# Designing an antibody Fv against a Bacillus cereus group cytoplasmic protein

Target, a cytoplasmic protein from the Bacillus cereus group: MNAKKSFYRTMLEEKKLMHKTFMVKCDGVTHIFNVERMVALIEEAPEEEQVKVKEVFSYLDFRNGDLMHYLHFLAECYVMMNYQTA

Starting antibody Fv: VH: QVQLQQSGPRLVRPSQTLSLTCAISGDSIESYRYFWSWIRQSPSRGLEWLGRTVLVLRRFNDYAVSVKSRITVNPDTSRNQFTLQLNSVTPEDTALYYCAREGFGVRGPSDYYLDYWGQGTLVTVSS VL: QSALTQPASVSGSPGQSITISCTGTSSFNLGGSSVNWYQQHPDKAPKVLLYEDSKRPSGVSSRFSGSKSGNTASLTISGLQAEDQADYHCSSLTSSSKVVFGGGTKLTVL

In silico complex, binder last:
């Protein structure tokens, strides 16, 4: 059984943002994300953390620019966690 | 209003562990829009960022290369505080230590600036 | 060795404008990163003065302005006042999101 679509997936699909891309540079490597990839990474997080992300999205739901900035911030956290060399 | 209050011993012997605590009021350490950092300041090195703890999506730490092998930053969510542990100290670790919040506001591009600082703790490492 | 270079000291008289520079080193190209500025009065913690090269947090006077061109960022203080006497630190991020600081500049107001 597929899990029910998350709040953030549904909202970002409705806003037609899923294919927008952004870049995070780390140690000379450019990591390219699209919104869909970030949504997948959020959905893989523990449910407790997803509740916190949902709260931020609820605060930002009327400001698309702030939504994209928050997704960029989350991508920076992911890169910081996984892709640093030194 | 956000305040960071530091505590911990001010004198540490060489080879021992330096340990400091930063208590947060007016915000939650589990705030998913901020990181929590330690910085130190000495006449010879100026301001030196030591590392941060991140409690966003997953919990992890990010440390300055110069101290990475000796440093641990531990969040304590039940007490709304975080600690610095720096192992195997030498007199070169004598400095004024600060905790700080790293502002990664959601209303603009991500920007890693330190918007609230603790009062500072002068730690002397001496025989 | 600091990743960012600042003059050790600058001085000015009340009412004048002064500029403090912050330049990347061979180990750090400032042109690819944002610069933050901190003001630190004696025996006080630093406080953020500017972020993203030139943006002022709420409560920071418009007498403080910032710019960046190439590998050099500049903090300009116009209408210099006695309370501006302090240490000023520039800061930026490495490509791996580590925070780095300049060596600091002591501003003396005569």
């Amino acid at each position: 059984m597929n899990a029910k679509k998350s709040f953030y997936r549904t909202m970002l699909e409705e806003k037609k943002l899923m294919h927008k891309t952004f870049m995070v540079k780390c140690d000379g490597v450019t990591h390219i994300f699209n919104v869909e990839r970030m949504v997948a990474l959020i959905e893989e997080a523990p449910e407790e953390e997803q509740v916190k992300v949902k709260e931020v999205f609820s605060y930002l739901d009327f400001r698309n620019g702030d939504l994209m900035h928050y997704l960029h911030f989350l991508a920076e956290c992911y890169v910081m966690m996984n892709y640093q060399t030194a | 209003q956000v305040q960071l209050q530091q505590s911990g011993p001010r004198l540490v012997r060489p080879s021992q562990t330096l340990s400091l605590t930063c208590a947060i009021s007016g915000d939650s350490i589990e705030s998913y829009r901020y990181f929590w950092s330690w910085i130190r300041q000495s006449p010879s090195r100026g301001l030196e960022w030591l590392g941060r703890t991140v409690l966003v999506l997953r919990r992890f730490n990010d440390y300055a290369v110069s101290v990475k092998s000796r440093i641990t930053v531990n969040p304590d969510t039940s007490r709304n505080q975080f600690t610095l542990q720096l192992n195997s100290v030498t007199p070169e670790d004598t400095a004024l230590y600060y905790c700080a919040r790293e502002g990664f506001g959601v209303r603009g591009p991500s920007d890693y600036y330190l918007d609230y600082w603790g009062q500072g703790t002068l730690v002397t490492v001496s025989s | 060795q600091s990743a960012l270079t600042q003059p050790a000291s600058v001085s000015g008289s009340p009412g004048q404008s002064i500029t403090i520079s912050c330049t990347g080193t061979s180990s750090f190209n400032l042109g690819g990163s944002s610069v933050n500025w901190y003001q630190q009065h004696p025996d006080k913690a630093p406080k953020v003065l500017l972020y993203e090269d030139s943006k002022r947090p709420s409560g920071v006077s418009s007498r403080f302005s910032g710019s960046k061109s190439g590998n050099t960022a500049s903090l300009t203080i116009s209408g210099l006042q006695a309370e501006d006497q302090a240490d000023y630190h520039c800061s930026s991020l490495t490509s791996s999101s580590k925070v780095v600081f300049g060596g600091g500049t002591k501003l003396t107001v005569l």

Antibody residues are marked HC (heavy chain) or LC (light chain), and unmarked residues belong to the target. Numbering is sequential along each chain. All structures and binding changes came from a model's assessment of each variant's interface, not from measurement.

The site was mostly helical, with a hydrophobic surface including Val56, Tyr70, Phe73, Leu74, Cys77, Met80 and Met81. The heavy-chain loops covered this surface, while HC Ser110 and HC Tyr112 hydrogen-bonded to Glu76. CDR-L3 made polar contacts with Asp27 and Gln84.

Round 1. HC Leu57Asn led to a large loss in predicted affinity against the starting sequence, which remained the working design. This CDR-H2 leucine had rested against Leu74 and made a backbone hydrogen bond to Glu49. The variant could not be placed reliably, so its contacts were unknown, but a polar amide was probably a poor substitute beside a hydrophobic helix face.

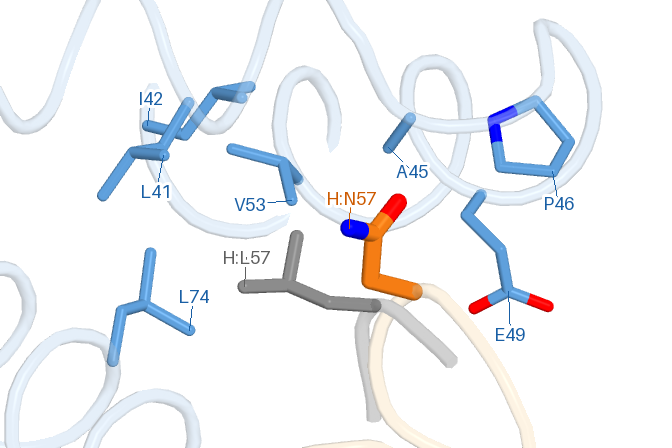
HC Leu57Asn is overlaid on the earlier pose near Glu49 and Leu74, with the old side chain gray, the new one orange and target residues blue. The close-ups each come from a single predicted structure, whose polar contacts are dashed; only those that persist from model to model count as bonds in the text.

Round 2. The predicted effect of HC Gly105Thr on binding was strongly positive. The CDR-H3 glycine had made no stable contact, and threonine only grazed His69. However, HC Phe104 gained contacts with His72 and Glu76, and HC Tyr32 with Tyr59, while HC Val56 and HC Phe60 lost theirs with Cys77. Threonine may have helped by restraining a flexible loop, and it entered the working design.

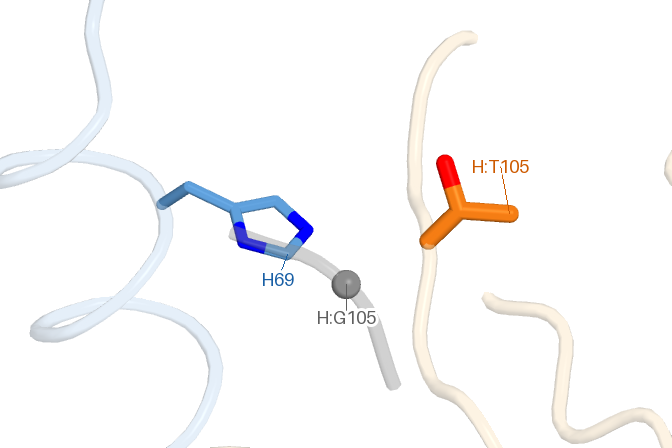
HC Gly105Thr is shown near His69, with the old binder overlaid on the new pose.

Round 3. With HC Thr105Val, binding was predicted to deteriorate. Both side chains only brushed His69, so the contacts did not explain the difference. Their similar shapes suggested a role for the hydroxyl group, and threonine stayed.

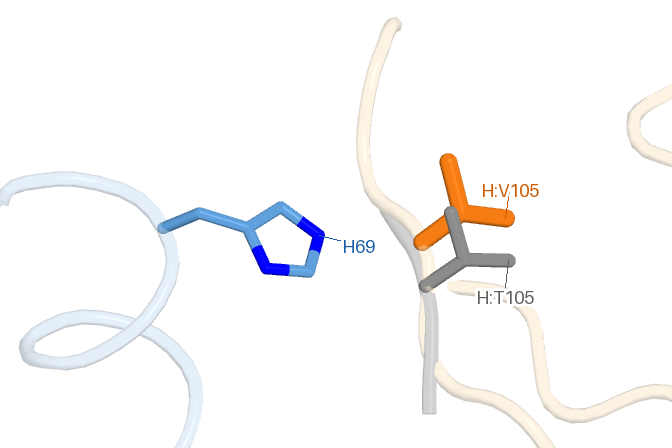
HC Thr105Val is shown beside His69.

Round 4. LC Ser97Arg was predicted to be affinity-enhancing. The CDR-L3 serine had scarcely reached Met80, whereas arginine hydrogen-bonded to the Lys25 backbone and formed a salt bridge with Glu76. Its length and positive charge probably suited this acidic spot. Elsewhere, HC Val56 regained Cys77 and HC Arg52 lost its packing against Met80. The replacement was carried forward.

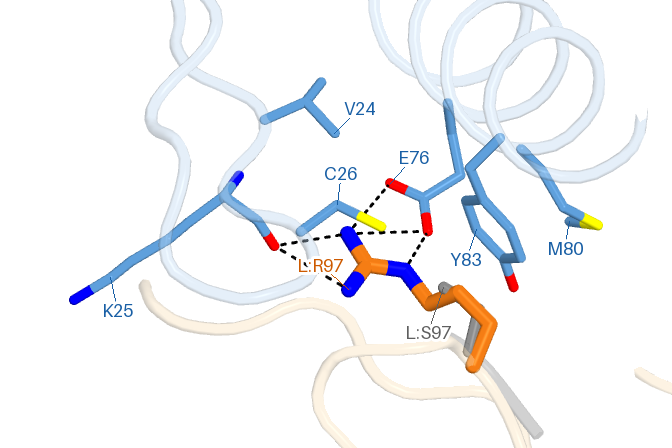
LC Ser97Arg is shown with Lys25, Glu76 and Met80.

Round 5. HC Ser31Ile left predicted affinity about level. Neither residue at this CDR-H1 position contacted the target consistently, so the added hydrophobic surface apparently had no partner. Neighboring HC Tyr32 traded Tyr70 for Lys52, and the working design kept serine.

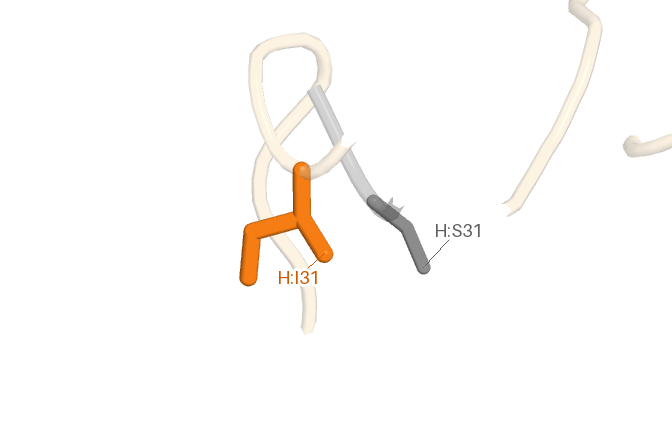
HC Ser31Ile is shown with no target residue near enough to draw.

Round 6. The computed effect of HC Tyr32His with HC Val54Pro on binding was negative. The CDR-H1 tyrosine had spanned Val56, Tyr59, Leu60 and Tyr70, of which histidine retained only Val56. In CDR-H2, proline lost valine's faint contacts with Cys77 and Met80, and HC Val56 came away from Phe73. Reduced aromatic coverage or an altered backbone could each have been responsible, and neither replacement was kept.

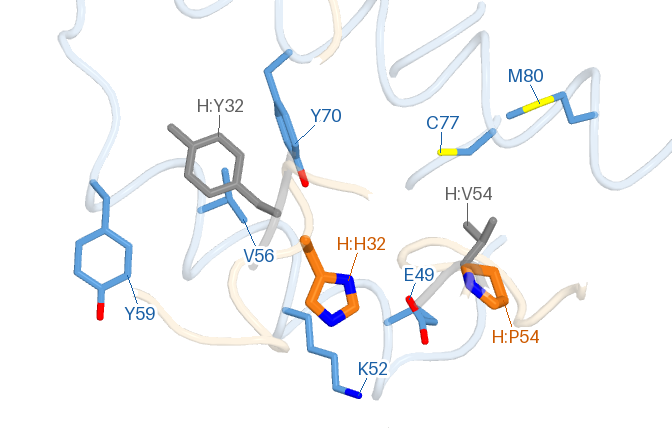
HC Tyr32His and HC Val54Pro are shown with Val56, Tyr59, Tyr70, Cys77 and Met80.

Round 7. With HC Arg33Leu and HC Val56Gly, binding was expected to improve. In CDR-H1, arginine had only skimmed Phe73, while leucine settled against both His69 and Phe73. In CDR-H2, glycine gave up valine's close fit with Phe73 and Cys77, but HC Val54 gained packing against Cys77 and HC Leu57 against Ile42. A better hydrophobic match and extra room for the loop were both plausible causes. The two could not be credited separately and joined the working design together.

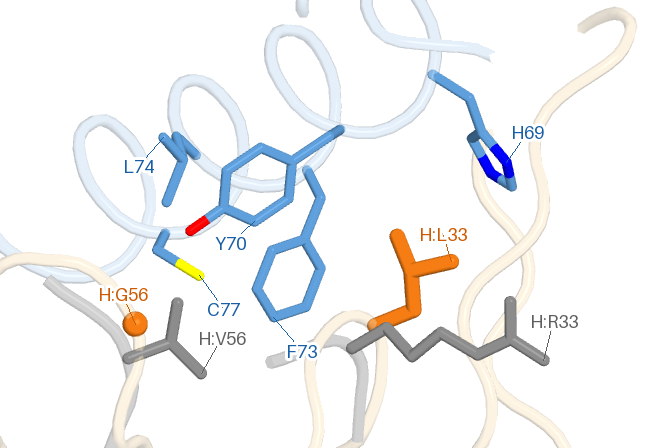
HC Arg33Leu and HC Val56Gly are shown with His69, Phe73, Leu74 and Cys77.

Round 8. HC Leu33Gly with HC Gly56Arg was modelled as strongly affinity-lowering. Removing the leucine reduced its packing against His69 and Phe73 to a glancing touch on Phe73. Where glycine had made little contact, arginine lay against Phe73 and Leu74 and paired with Glu49, while HC Arg58 lost its own salt bridge there. Lost hydrophobic packing or crowding in CDR-H2 may have outweighed the new contacts, and the pair was dropped.

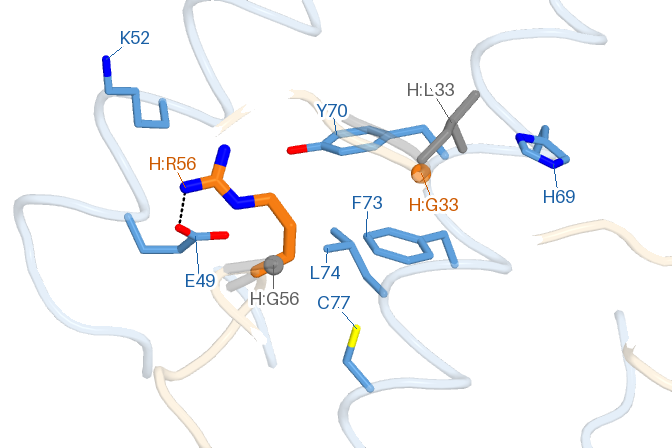
HC Leu33Gly and HC Gly56Arg are shown with Glu49, His69, Phe73 and Leu74.

Round 9. HC Arg58Ser gave rough parity in predicted affinity. This CDR-H2 position kept its Met81 contact but lost the salt bridge to Glu49. Meanwhile, HC Glu30 paired with Lys52, and HC Leu57 reached Leu41 and Leu74. The lost bridge was perhaps worth little or was offset by these gains. Arginine stayed.

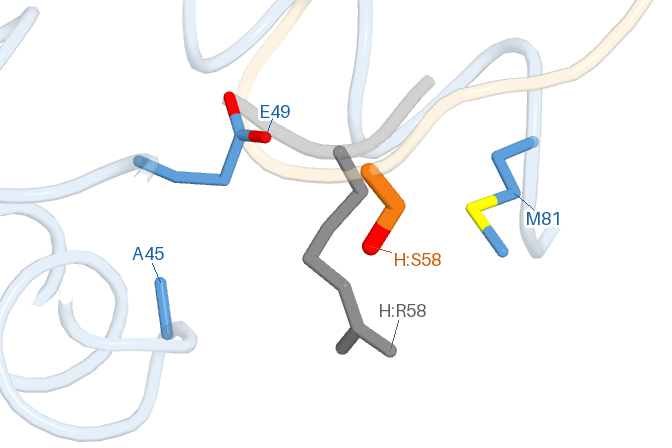
HC Arg58Ser is shown with Ala45, Glu49 and Met81.

Round 10. The predicted effect of HC Arg52Phe on binding was strongly negative. The CDR-H2 arginine had leaned against Met80, and the variant yielded no trustworthy binding geometry. Although aromatic rings often suit methionine, a rigid ring may not have fitted where a flexible, charged chain had. The replacement was rejected.

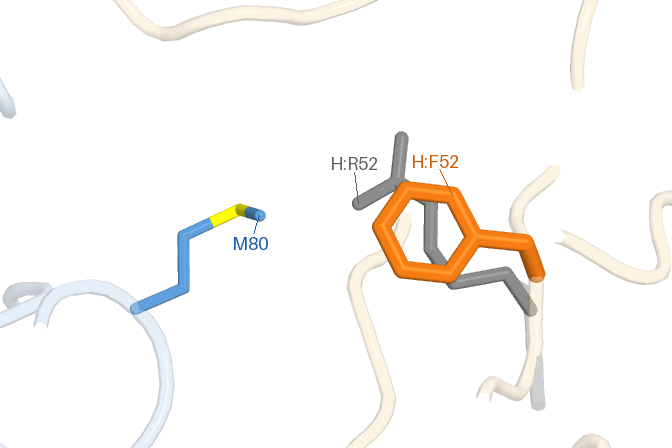
HC Arg52Phe is shown beside Met80.

Round 11. With HC Val54Pro and HC Arg58Pro, modelled binding deteriorated sharply. HC Pro54 met Phe73 instead of Cys77 and Met80, while HC Pro58 lost the Met81 contact and Glu49 salt bridge. The antibody shifted, and CDR-H1 lost contacts with Leu60, His69 and Tyr70. Since serine had been tolerated at HC position 58, backbone distortion or loss of the valine seemed likelier causes than the missing charge. Neither proline was kept.

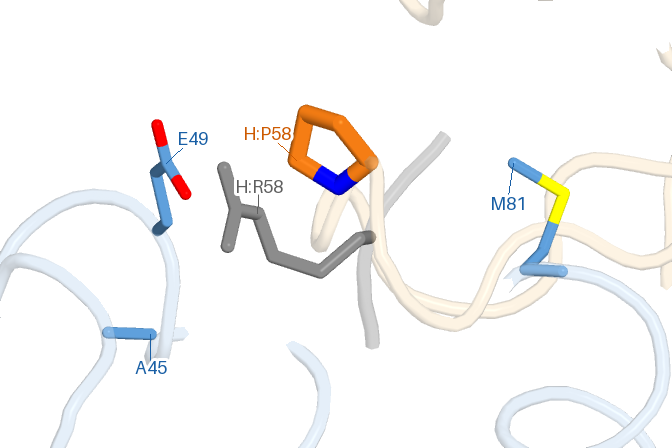
HC Arg58Pro is shown with Ala45, Glu49 and Met81.

Round 12. HC Leu33Val with HC Tyr112Trp was predicted to be strongly affinity-lowering. Valine preserved leucine's contacts with His69 and Phe73. In CDR-H3, tyrosine had hydrogen-bonded to Glu76 and nestled against it and Met80, but tryptophan found no lasting contact. That pointed toward the tryptophan without isolating it, and the working design was unchanged.

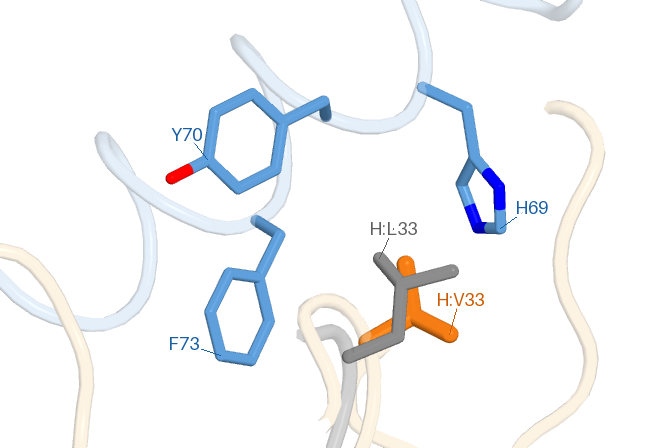
HC Leu33Val is shown with His69, Tyr70 and Phe73.

Round 13. HC Phe104His with LC Ser95Asp produced a large loss in predicted affinity. The CDR-H3 phenylalanine had fitted among His69, His72, Phe73 and Glu76, a patch that the smaller, more polar histidine hardly touched. In CDR-L3, aspartate kept the backbone hydrogen bond with Asp27 but lost serine's additional one and brought like charges together. Either change could have hurt, and both were discarded.

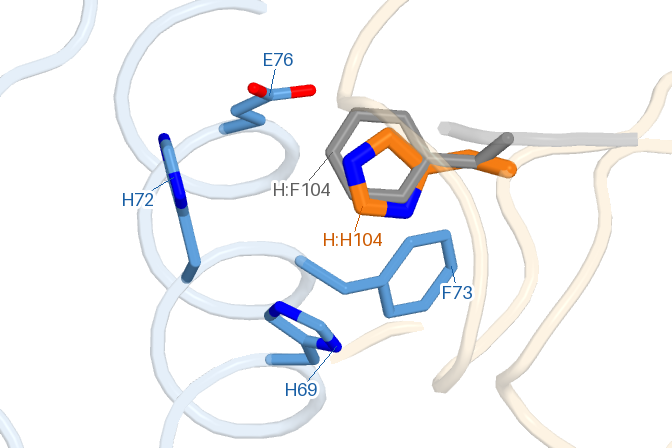
HC Phe104His is shown with His69, His72, Phe73 and Glu76.

Round 14. The computed effect of HC Tyr112Arg on binding was strongly negative. Arginine formed a salt bridge with Glu76 but lacked tyrosine's packing against Glu76 and Met80. The antibody moved, losing contacts with Lys52, Phe73 and Cys77. Complementary charge apparently could not replace the fit of tyrosine's ring and hydroxyl, so tyrosine stayed.

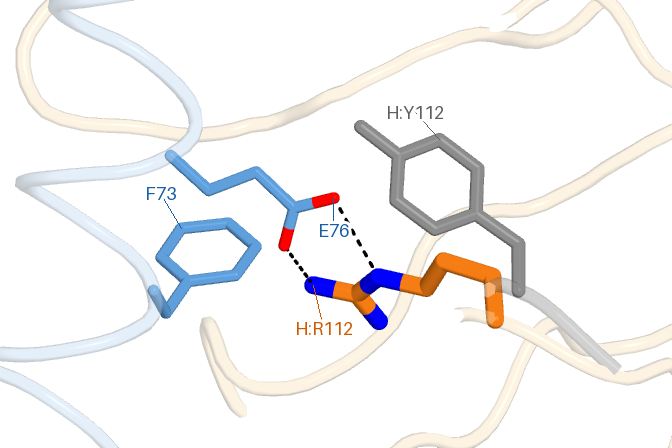
HC Tyr112Arg is shown near Phe73 and Glu76, with the old binder overlaid on the new pose.

Round 15. With HC Arg52Trp, binding was predicted to deteriorate greatly. Arginine had contacted Met80, whereas this variant had no dependable placement. As with phenylalanine, ring bulk or loss of charge may have been responsible, and arginine was retained.

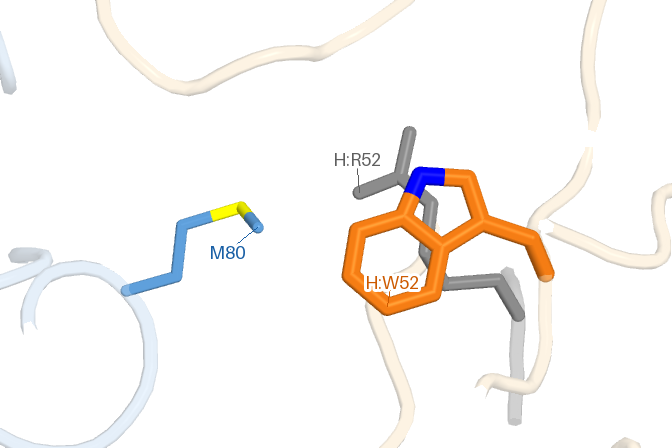
HC Arg52Trp is shown beside Met80.

The best design overall was the working design from round 7, carrying HC Arg33Leu, HC Val56Gly, HC Gly105Thr and LC Ser97Arg. Its interface was modelled with confidence, and its predicted binding was far better than at the start.

Final design: VH: QVQLQQSGPRLVRPSQTLSLTCAISGDSIESYLYFWSWIRQSPSRGLEWLGRTVLGLRRFNDYAVSVKSRITVNPDTSRNQFTLQLNSVTPEDTALYYCAREGFTVRGPSDYYLDYWGQGTLVTVSS VL: QSALTQPASVSGSPGQSITISCTGTSSFNLGGSSVNWYQQHPDKAPKVLLYEDSKRPSGVSSRFSGSKSGNTASLTISGLQAEDQADYHCSSLTSSRKVVFGGGTKLTVL

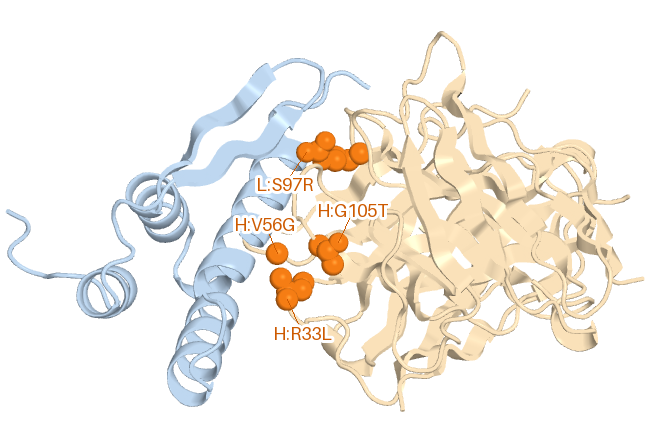
The final complex is shown with the target pale blue, the binder pale orange and the changed side chains as orange spheres.

The predictions favored hydrophobic coverage of the target's helices, especially around Phe73, Cys77 and Met80. Aromatic HC Tyr32, HC Phe35, HC Phe60 and HC Phe104 supplied it alongside aliphatic HC Leu33, HC Val54 and HC Leu57, though most were never varied alone. At Glu76, they favored the ring and hydroxyl of HC Tyr112 plus the long, positive side chain of LC Arg97. They also preferred threonine at HC position 105, arginine at HC position 52 and, together with HC Leu33, glycine at HC position 56. HC position 31 tolerated isoleucine and HC position 58 serine. The predictions argued against aromatics at HC position 52, a polar amide at HC position 57 and trading close packing for a salt bridge. On the weaker evidence of paired replacements, they also disfavored prolines in CDR-H2, histidines in place of the larger rings and an acidic residue facing Asp27.